Side-chain changes in an antibody Fv against a Lacal_2735 family protein

The site on this Lacal_2735 family protein from Flavobacteriaceae is a largely helical surface where hydrophobic, acidic and basic side chains lie close together. A binder has to cover the nonpolar groups while accommodating the charges between them. Every structure and outcome here is computed, and none has experimental confirmation.

Target sequence: MNNSQKLLQKKDKLKQKYIQLIEDAYNFRQTDQALSDLKEFEATLILNEINKLMFVVRDTTFALNV

Starting Fv: VH: QVQLQESGPGLVKPSETLSLTCTVSGGSLGPNFPTRGWIRQPPGKGLEWIGSIDGLRNTNYNPSLKSRVTISVDTSKNQFSLKMNSMTAADTAVYYCARLRRVFVLDGDVVGGLVVAYWGQGTLVTVSS VL: QSALTQPPSVSGAPGQRVAISCTGSSANIGAGNGVHWYQQLPRTAPKLLIYGGKKRESGVPDRFSGSQSGTSASLVITGLQPEDEADYFCQSSDRRFGTLVFGTGTKVTVL

Here is the predicted structure of the unmutated complex.
């Protein structure tokens, strides 16, 4: 696997983590607000990492905008 | 249950600075908090985004307001704040503080975004001589 | 920064269908940004109804539906009820600035 393929694979793993964090934040919104807040913050961190990788690989297929 | 409550003066003189505080209850502004924001609505009119601050302390401001807006956070008090300089009559509005939520929909095309999940009660700020 | 364009008002009788358009540009909806919808009852803060173009927030009746395509989005209310009388706002984001952008608002009147 070349470096370009490794970066795309990393991006896909981060995408899956981001989706799971968003689901967790929503699912805990009423039963554990502290956990929901933490998951939302972690999703913000992951989105920043995904955006950095999108610049490096010039990938526009995953549009996670504000 | 999370609650957001705006506090600050209801009356501001032209050219002066508005200072509003949003207090978070039913949860806390830990050091790693979800994005917080401010929105306003002139009486009888539409909603206008003012700006946000995230848990990394990155701010994001409406370009038409950014020269006179500062959003800050004090996690030890469970508060975040809005300062807006050089107020005019056009700034008369109900001001809402907010907790934002990231959303994602996967269904053919991917659409994501940032929505307002919780709104404060709103506080009317009047700018008058 | 330009607001998303909505009709100022729409109306319908109970049980009828109304639709609210939301028109943006290539910088917001056309950039692939989701469109979200809020209901604002009189003298209250807005409440999220629809996000990501078509997903209903928990507790929102299925008579509310949404879609988006290109630079536009639509909110449809079927089986219109008296309690649906409110202001409705769309919201997306602006790719250039990363900021939230609201629509101009639509007053729904139930006849």
């Amino acid at each position: 696997m070349n470096n370009s393929q490794k970066l795309l694979q990393k991006k896909d793993k981060l995408k899956q983590k981001y989706i799971q964090l968003i689901e967790d934040a929503y699912n805990f919104r009423q039963t554990d607000q502290a956990l929901s807040d933490l998951k939302e913050f972690e999703a913000t961190l992951i989105l920043n990492e995904i955006n950095k990788l999108m610049f490096v690989v010039r990938d526009t297929t995953f549009a996670l905008n504000v | 249950q999370v609650q957001l409550q705006e506090s600050g003066p209801g009356l501001v003189k032209p050219s002066e600075t508005l200072s509003l505080t949003c207090t978070v209850s039913g949860g806390s502004l830990g050091p790693n908090f979800p994005t917080r924001g401010w929105i306003r609505q002139p009486p009888g009119k539409g909603l206008e985004w003012i700006g946000s601050i995230d848990g990394l302390r990155n701010t994001n401001y409406n370009p038409s307001l950014k020269s006179r807006v500062t959003i800050s956070v004090d996690t030890s008090k469970n508060q975040f704040s809005l300062k807006m300089n050089s107020m005019t009559a056009a700034d008369t509005a109900v001001y809402y503080c907010a907790r934002l939520r990231r959303v994602f929909v996967l269904d053919g095309d991917v659409v994501g975004g940032l929505v307002v999940a919780y709104w404060g009660q709103g506080t009317l700020v009047t700018v008058s001589s | 920064q330009s607001a998303l364009t909505q009709p100022p008002s729409v109306s319908g009788a109970p049980g009828q269908r109304v639709a609210i358009s939301c028109t943006g540009s290539s910088a917001n909806i056309g950039a692939g940004n989701g469109v979200h919808w809020y209901q604002q009852l009189p003298r209250t803060a807005p409440k999220l109804l629809i996000y990501g173009g078509k997903k209903r927030e928990s507790g929102v009746p299925d008579r509310f539906s949404g879609s988006q395509s290109g630079t536009s989005a639509s909110l449809v209310i079927t089986g219109l009820q008296p309690e649906d009388e409110a202001d409705y706002f769309c919201q997306s984001s602006d790719r250039r600035f990363g900021t939230l952008v609201f629509g101009t608002g639509t007053k729904v009147t139930v006849l």

Binder residues are marked VH or VL, and all others belong to the target. Numbering runs sequentially along each chain and follows no antibody scheme.

In the starting design, VH R102 in CDR-H3 lies against target Y18, I22, E40 and L47 and hydrogen-bonds to T44. VH R99 forms a salt bridge with target D37, while CDR-H1 and CDR-H2 cover F41. Each variant is built on the best design so far and compared with it.

Predicted affinity after VH R101I and VH F104I, both in CDR-H3, is reduced. VH 101 moves from target Y26 to A25 and R29, while VH 104 extends its packing from I19 to Y18 and I22. VH R102 also gains a salt bridge with E40. These added contacts do not explain the loss, and the starting design is kept.

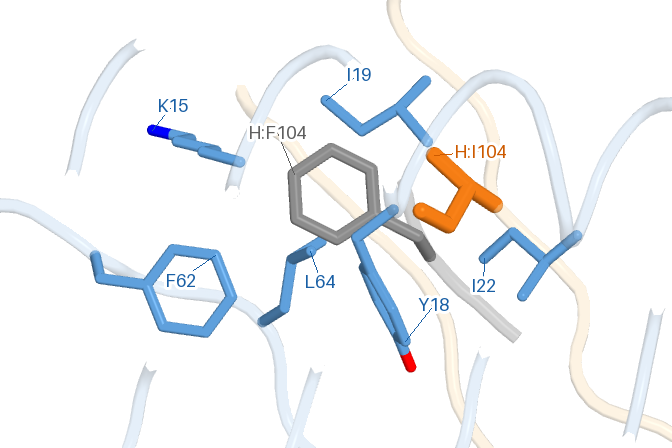
VH F104I beside target Y18, I19 and I22, with the old side chain gray, the new one orange and target residues blue. Dashes in these pictures mark polar contacts in a single prediction; the discussion ignores those that don't recur across predictions.

In the VH P34D and VH R101K variant, the modelled hold on the target is much weaker, and no reliable pose emerges. VH P34, in CDR-H1, had rested against target D37 and E40, and VH R101 against Y26. An aspartate beside those carboxylates may be repelled, although the lysine could also contribute.

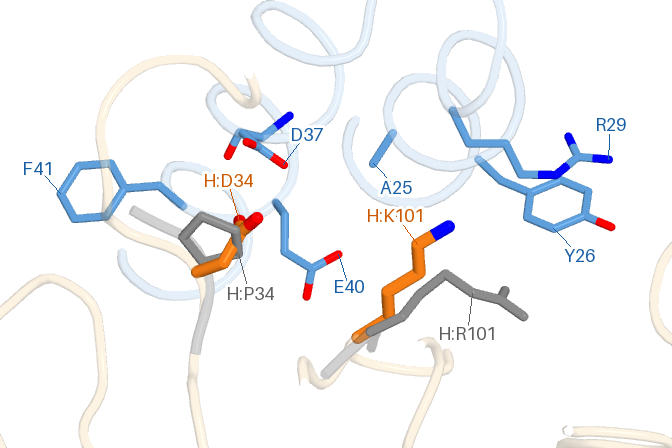
VH P34D and VH R101K, overlaid on the earlier pose, near target Y26, D37 and E40.

When VH R101H and VH V103I are introduced, predicted binding is weakened. The histidine keeps the contact with target Y26 and adds a hydrogen bond to E40. VH 103, which only grazed I22, now packs against Y26. The contacts offer no clear reason for the decline.

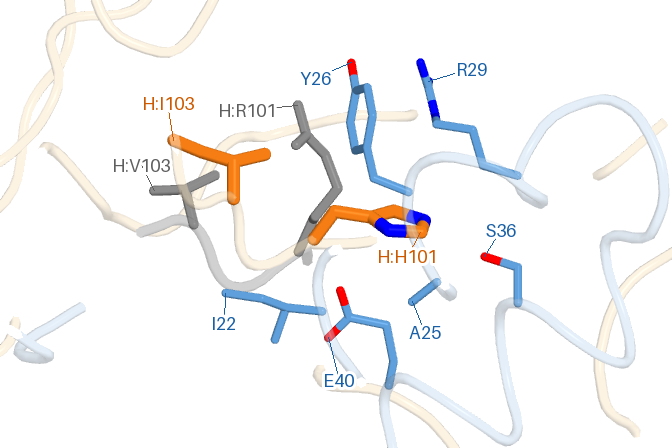
VH R101H and VH V103I with target I22, Y26 and E40.

The affinity of the VH G26Y and VH N32Y variant is expected to stay level with the best design so far. In CDR-H1, VH 26 goes from brushing target Q33 to packing on Q33 and D37, with a hydrogen bond to D37. VH 32 keeps F41 and adds L38. This edge appears to have room for aromatic rings, but the pair brings no net gain and is not retained.

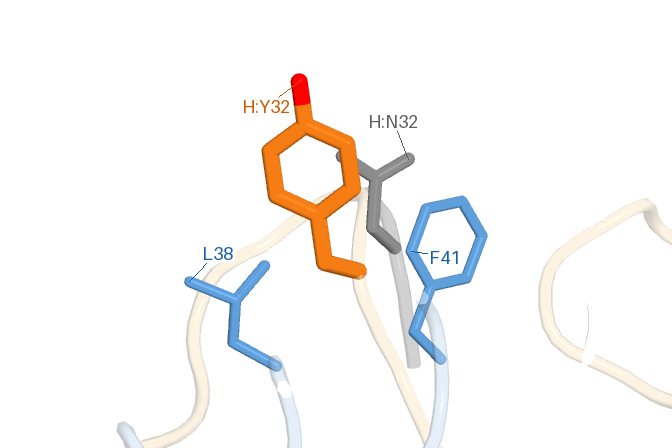
VH N32Y beside target L38 and F41.

Computed affinity after VH R99S and VH R102N, both in CDR-H3, is improved. The serine gives up the salt bridge with target D37, which now receives a backbone hydrogen bond from VH S28. The asparagine loses L47 but keeps the other contacts of the arginine and adds side-chain hydrogen bonds to Y18 and E40. A short amide, able both to donate and to accept hydrogen bonds, plausibly suits this polar pocket. The two contributions cannot be separated, and both changes are carried forward.

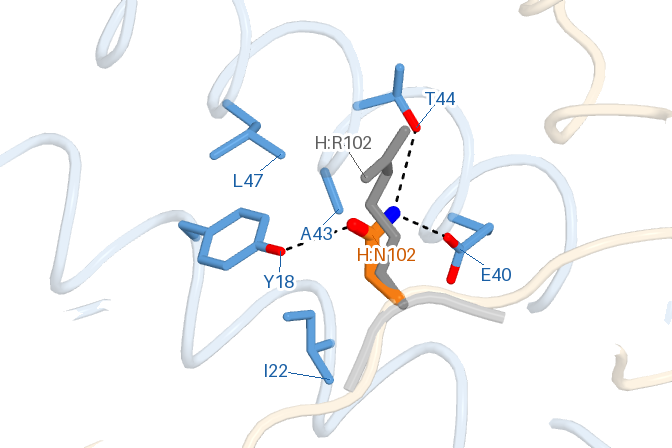
VH R102N among target Y18, I22, E40 and T44.

With VH N102D and VL S58P, the predicted hold on the target is much weaker and the pose shifts. The aspartate keeps the hydrogen bond to target Y18 but loses the side-chain bonds to E40 and T44, and it places a negative charge near E40. In CDR-L2, the backbone hydrogen bond from VL 58 to target Y26 disappears, consistent with proline lacking an amide hydrogen. Either defect could matter.

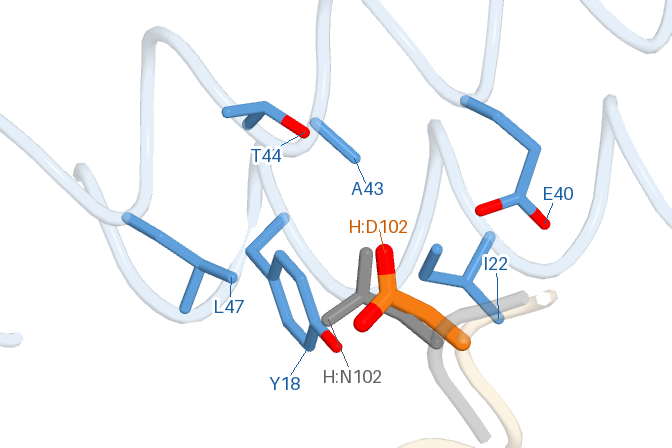
VH N102D with target Y18, E40 and T44.

When VH G112E and VL S58R enter the best design so far, modelled binding is left essentially unchanged. VH 112 trades a glancing contact with target N65 for a salt bridge with K15. The arginine keeps the backbone bond to Y26 and packs against Y26 and Q30. VH N102 loses its bond to T44, which may offset these gains, and neither change is kept.

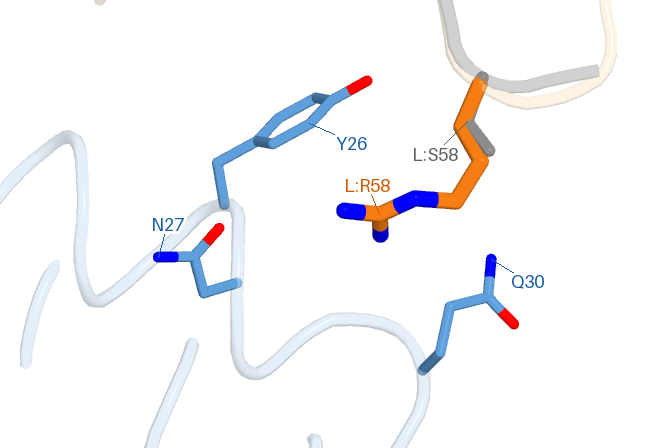
VL S58R beside target Y26 and Q30.

The predicted affinity of the VH R101G and VH Y118F variant falls below the best design so far. Glycine removes a positive charge near target R29, but also most of the packing on E40. Phenylalanine, at the end of CDR-H3, touches R29 but lacks the hydroxyl that bonded to it. VH N102 also loses its E40 packing and T44 bond, suggesting that the lost contacts outweigh any relief of repulsion.

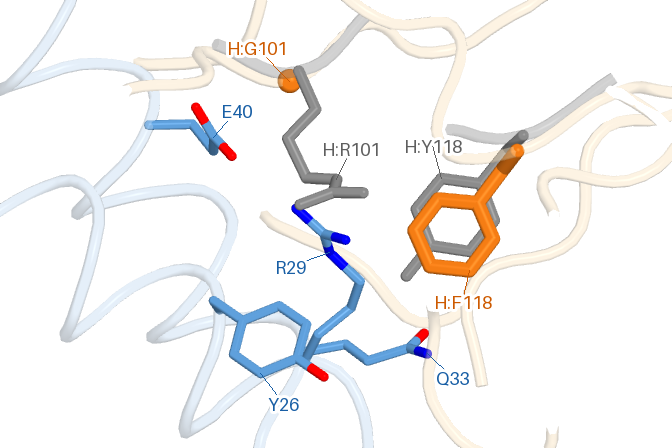
VH R101G and VH Y118F with target R29 and E40.

Predicted affinity after VH N58D and VH N102Y is sharply reduced, with no dependable placement of the Fv. VH N58, in CDR-H2, had only skimmed target N48, whereas VH N102 was bonded to Y18, E40 and T44. The tyrosine is the likelier cause, since a rigid ring would struggle to reproduce the bonding of the amide.

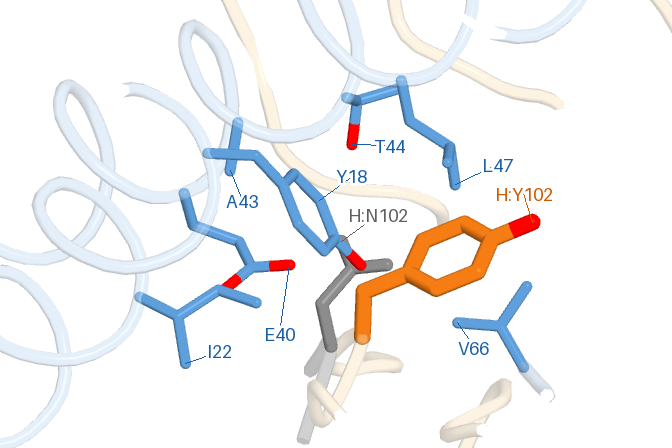
VH N102Y, overlaid on the earlier pose, among target Y18, E40 and T44.

In the VL E57R and VL D94M variant, the computed hold is much weaker and the pose is unresolved. VL E57, in CDR-L2, had formed a salt bridge with target R29, so the charge reversal probably turns attraction into repulsion. VL D94, in CDR-L3, had no stable target contact, although an effect on its own loop remains possible.

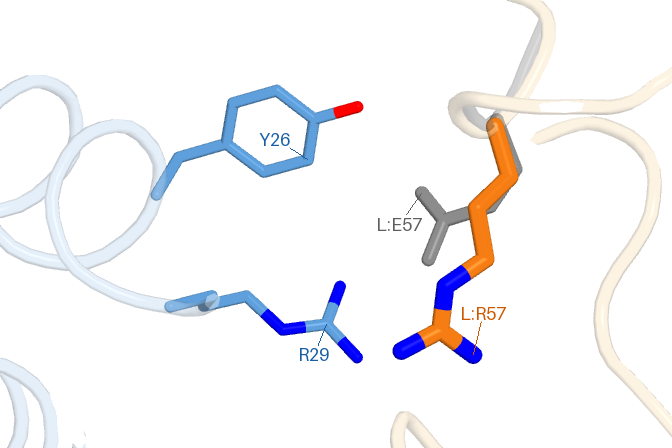
VL E57R, overlaid on the earlier pose, near target Y26 and R29.

When VH N102F and VL R95L are introduced, predicted binding is greatly weakened, and no trustworthy complex results. VL R95 had only marginal contact with target M54, F62 and N65. Phenylalanine at VH 102 has no side-chain group to bond with Y18, E40 or T44, which may leave them covered but unpaired.

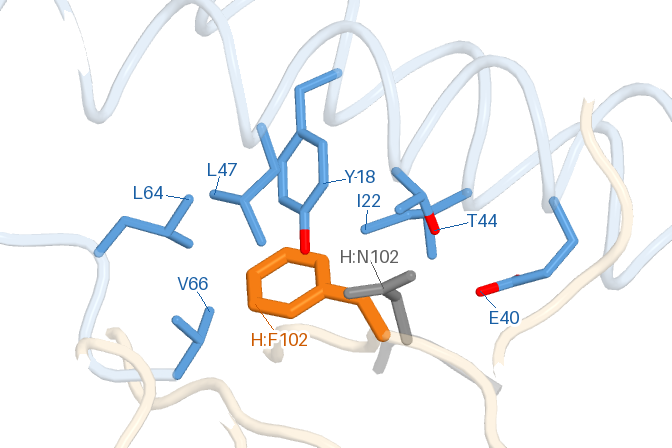
VH N102F, overlaid on the earlier pose, among target Y18, E40 and T44.

The VH S28R and VH R101Y variant is expected to sink far below the best design so far in affinity. VH 28 loses its backbone bond to target D37 and its packing on D37 and L38, leaving only light contact with Q33 and D37. VH 101 leaves E40 for A25, Y26 and R29. The pose shifts and the VH N-terminus loses its backbone bonds to Q33, so the new packing seems a poor exchange.

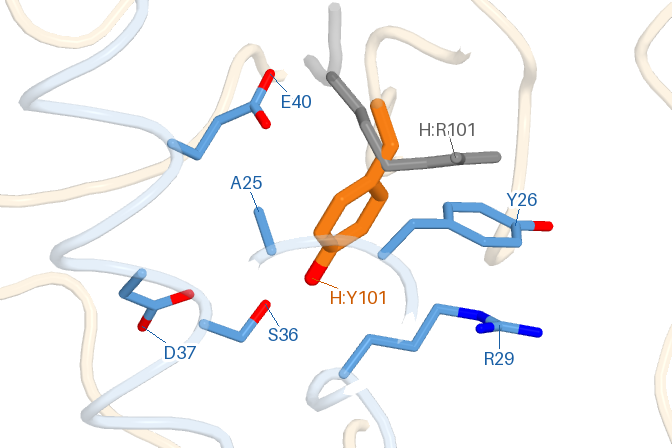
VH R101Y with target A25, Y26, R29 and E40.

Modelled affinity after VH P34Y and VH N102L is sharply reduced, and the Fv finds no convincing position. Tyrosine adds bulk where the compact proline met target D37 and E40. Leucine is close to asparagine in size but cannot replace its hydrogen bonds to Y18, E40 and T44. This hints that polarity matters at VH 102, though the tyrosine may share the blame.

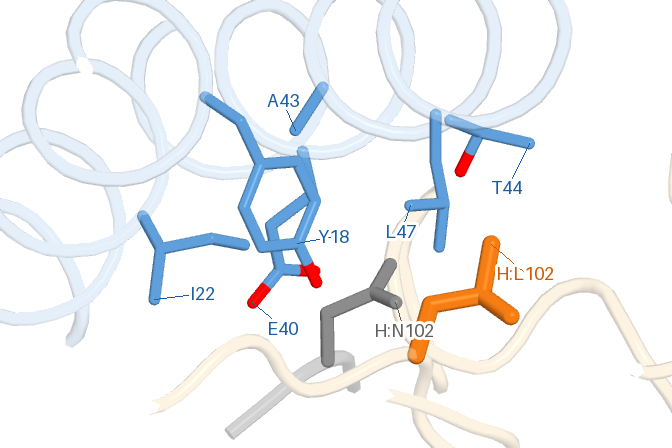
VH N102L among target Y18, I22, E40 and T44.

In the VH N32L and VH L56H variant, the predicted hold is much weaker, again without a reliable pose. VH N32 had packed on target F41, and VH L56 on L45 and N48. Because tyrosine at VH 32 was tolerated in an earlier pair, suspicion falls more on the polar histidine facing L45, but neither change is tested alone.

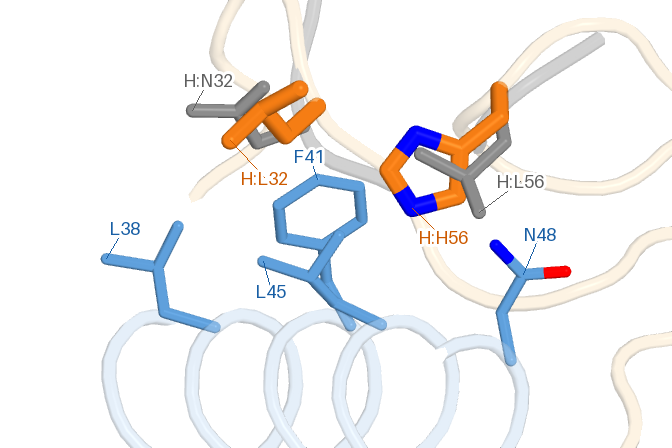
VH N32L and VH L56H, overlaid on the earlier pose, near target F41, L45 and N48.

When VH G27V and VH V110W are introduced, computed binding is greatly weakened and the pose becomes uncertain. VH G27 had lain lightly against target Q33, A34 and D37, and VH V110 against L64. Both changes add bulk, so crowding is plausible, as is strain in CDR-H1 from losing a flexible glycine.

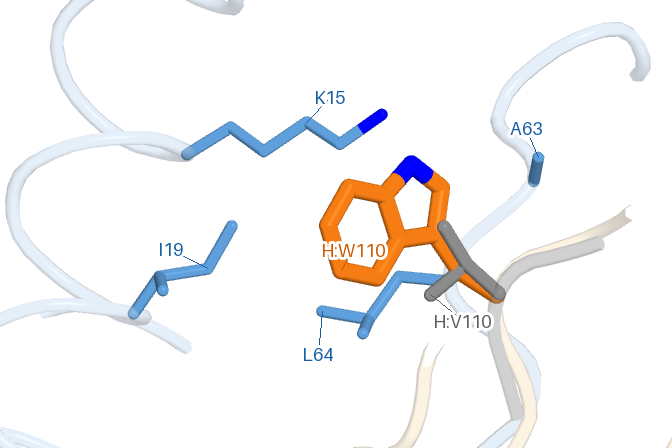
VH V110W, overlaid on the earlier pose, near target I19 and L64.

The predicted affinity of the VH D54N and VH F104Y variant rises above the best design so far. VH 54, in CDR-H2, loses its charge and still packs on target T44. The tyrosine keeps its ring on I19 and I22, leaves L64, and reaches E23 with a hydrogen bond. VH D109 gains a salt bridge with K15, and VH V110 packs on I19. A ring with a polar tip seems to suit a hydrophobic patch bordered by an acid, though the asparagine may also help. Both changes are carried forward.

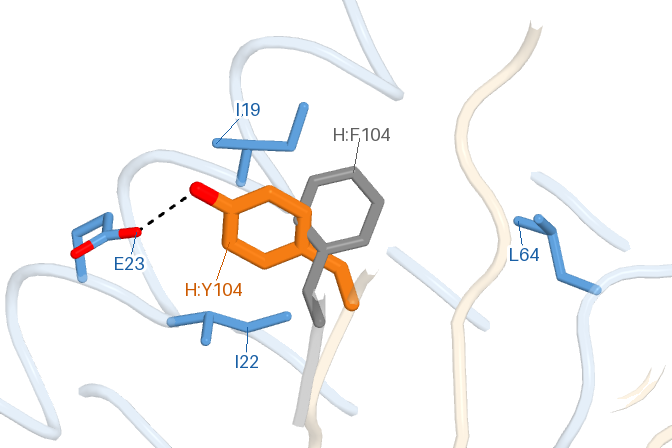
VH F104Y with target I19, I22 and E23.

Predicted affinity after VH V103L and VH V111I, both in CDR-H3, is sharply reduced. VH 103 goes from slight contact with target Y18 and I22 to a backbone bond with Y18, and VH 111 moves from the fringe of L64 and N65 onto K15 and Y18. Meanwhile the VH N102 bond to Y18, the VH D109 bridge to K15 and the VH R101 packing on Y26 are lost. The larger side chains appear to rearrange the loop at the expense of these interactions.

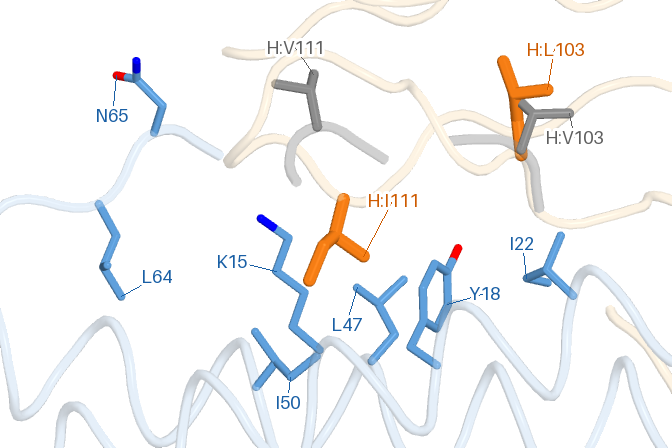
VH V103L and VH V111I with target K15, Y18 and I22.

The best design overall carries VH D54N, R99S, R102N and F104Y. It has a confidently modelled interface and is predicted to bind far better than the starting design.

Final Fv: VH: QVQLQESGPGLVKPSETLSLTCTVSGGSLGPNFPTRGWIRQPPGKGLEWIGSINGLRNTNYNPSLKSRVTISVDTSKNQFSLKMNSMTAADTAVYYCASLRNVYVLDGDVVGGLVVAYWGQGTLVTVSS VL: QSALTQPPSVSGAPGQRVAISCTGSSANIGAGNGVHWYQQLPRTAPKLLIYGGKKRESGVPDRFSGSQSGTSASLVITGLQPEDEADYFCQSSDRRFGTLVFGTGTKVTVL

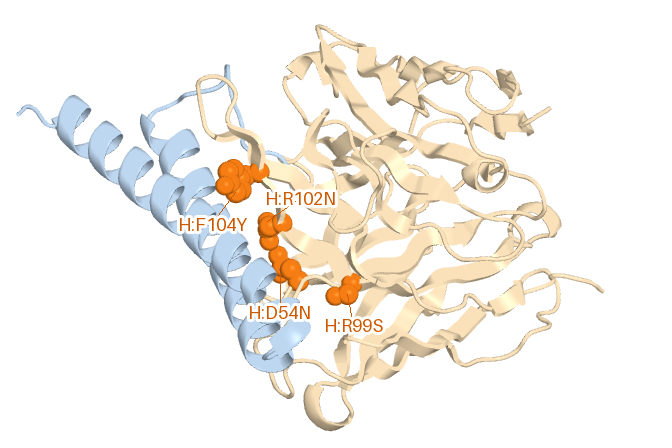
The final complex, with the target pale blue, the binder pale orange and side chains that differ from the start as orange spheres.

The predictions favor an interface centered on CDR-H3, with a small neutral amide at VH 102 bonding to target Y18, E40 and T44, and a tyrosine at VH 104 covering I19 and I22 while reaching E23. Around this center, they favor acids at VH 109 and VL 57 facing target K15 and R29, a hydroxyl at VH 118 for R29, and leucine at VH 56 against F41 and L45. Compact residues at VH 27, 28 and 34 suit the surface around D37, where a salt bridge from VH 99 appears dispensable. Arginine remains preferred at VH 101 despite the nearby target R29, since every variant replacing it fares worse.

The predictions disfavor acidic, aromatic or aliphatic replacements for VH N102, negative charge facing target D37 and E40, positive charge at VL 57, and added bulk at VH 103, 110 and 111. Because all changes are made in pairs, these preferences for individual positions remain inferences.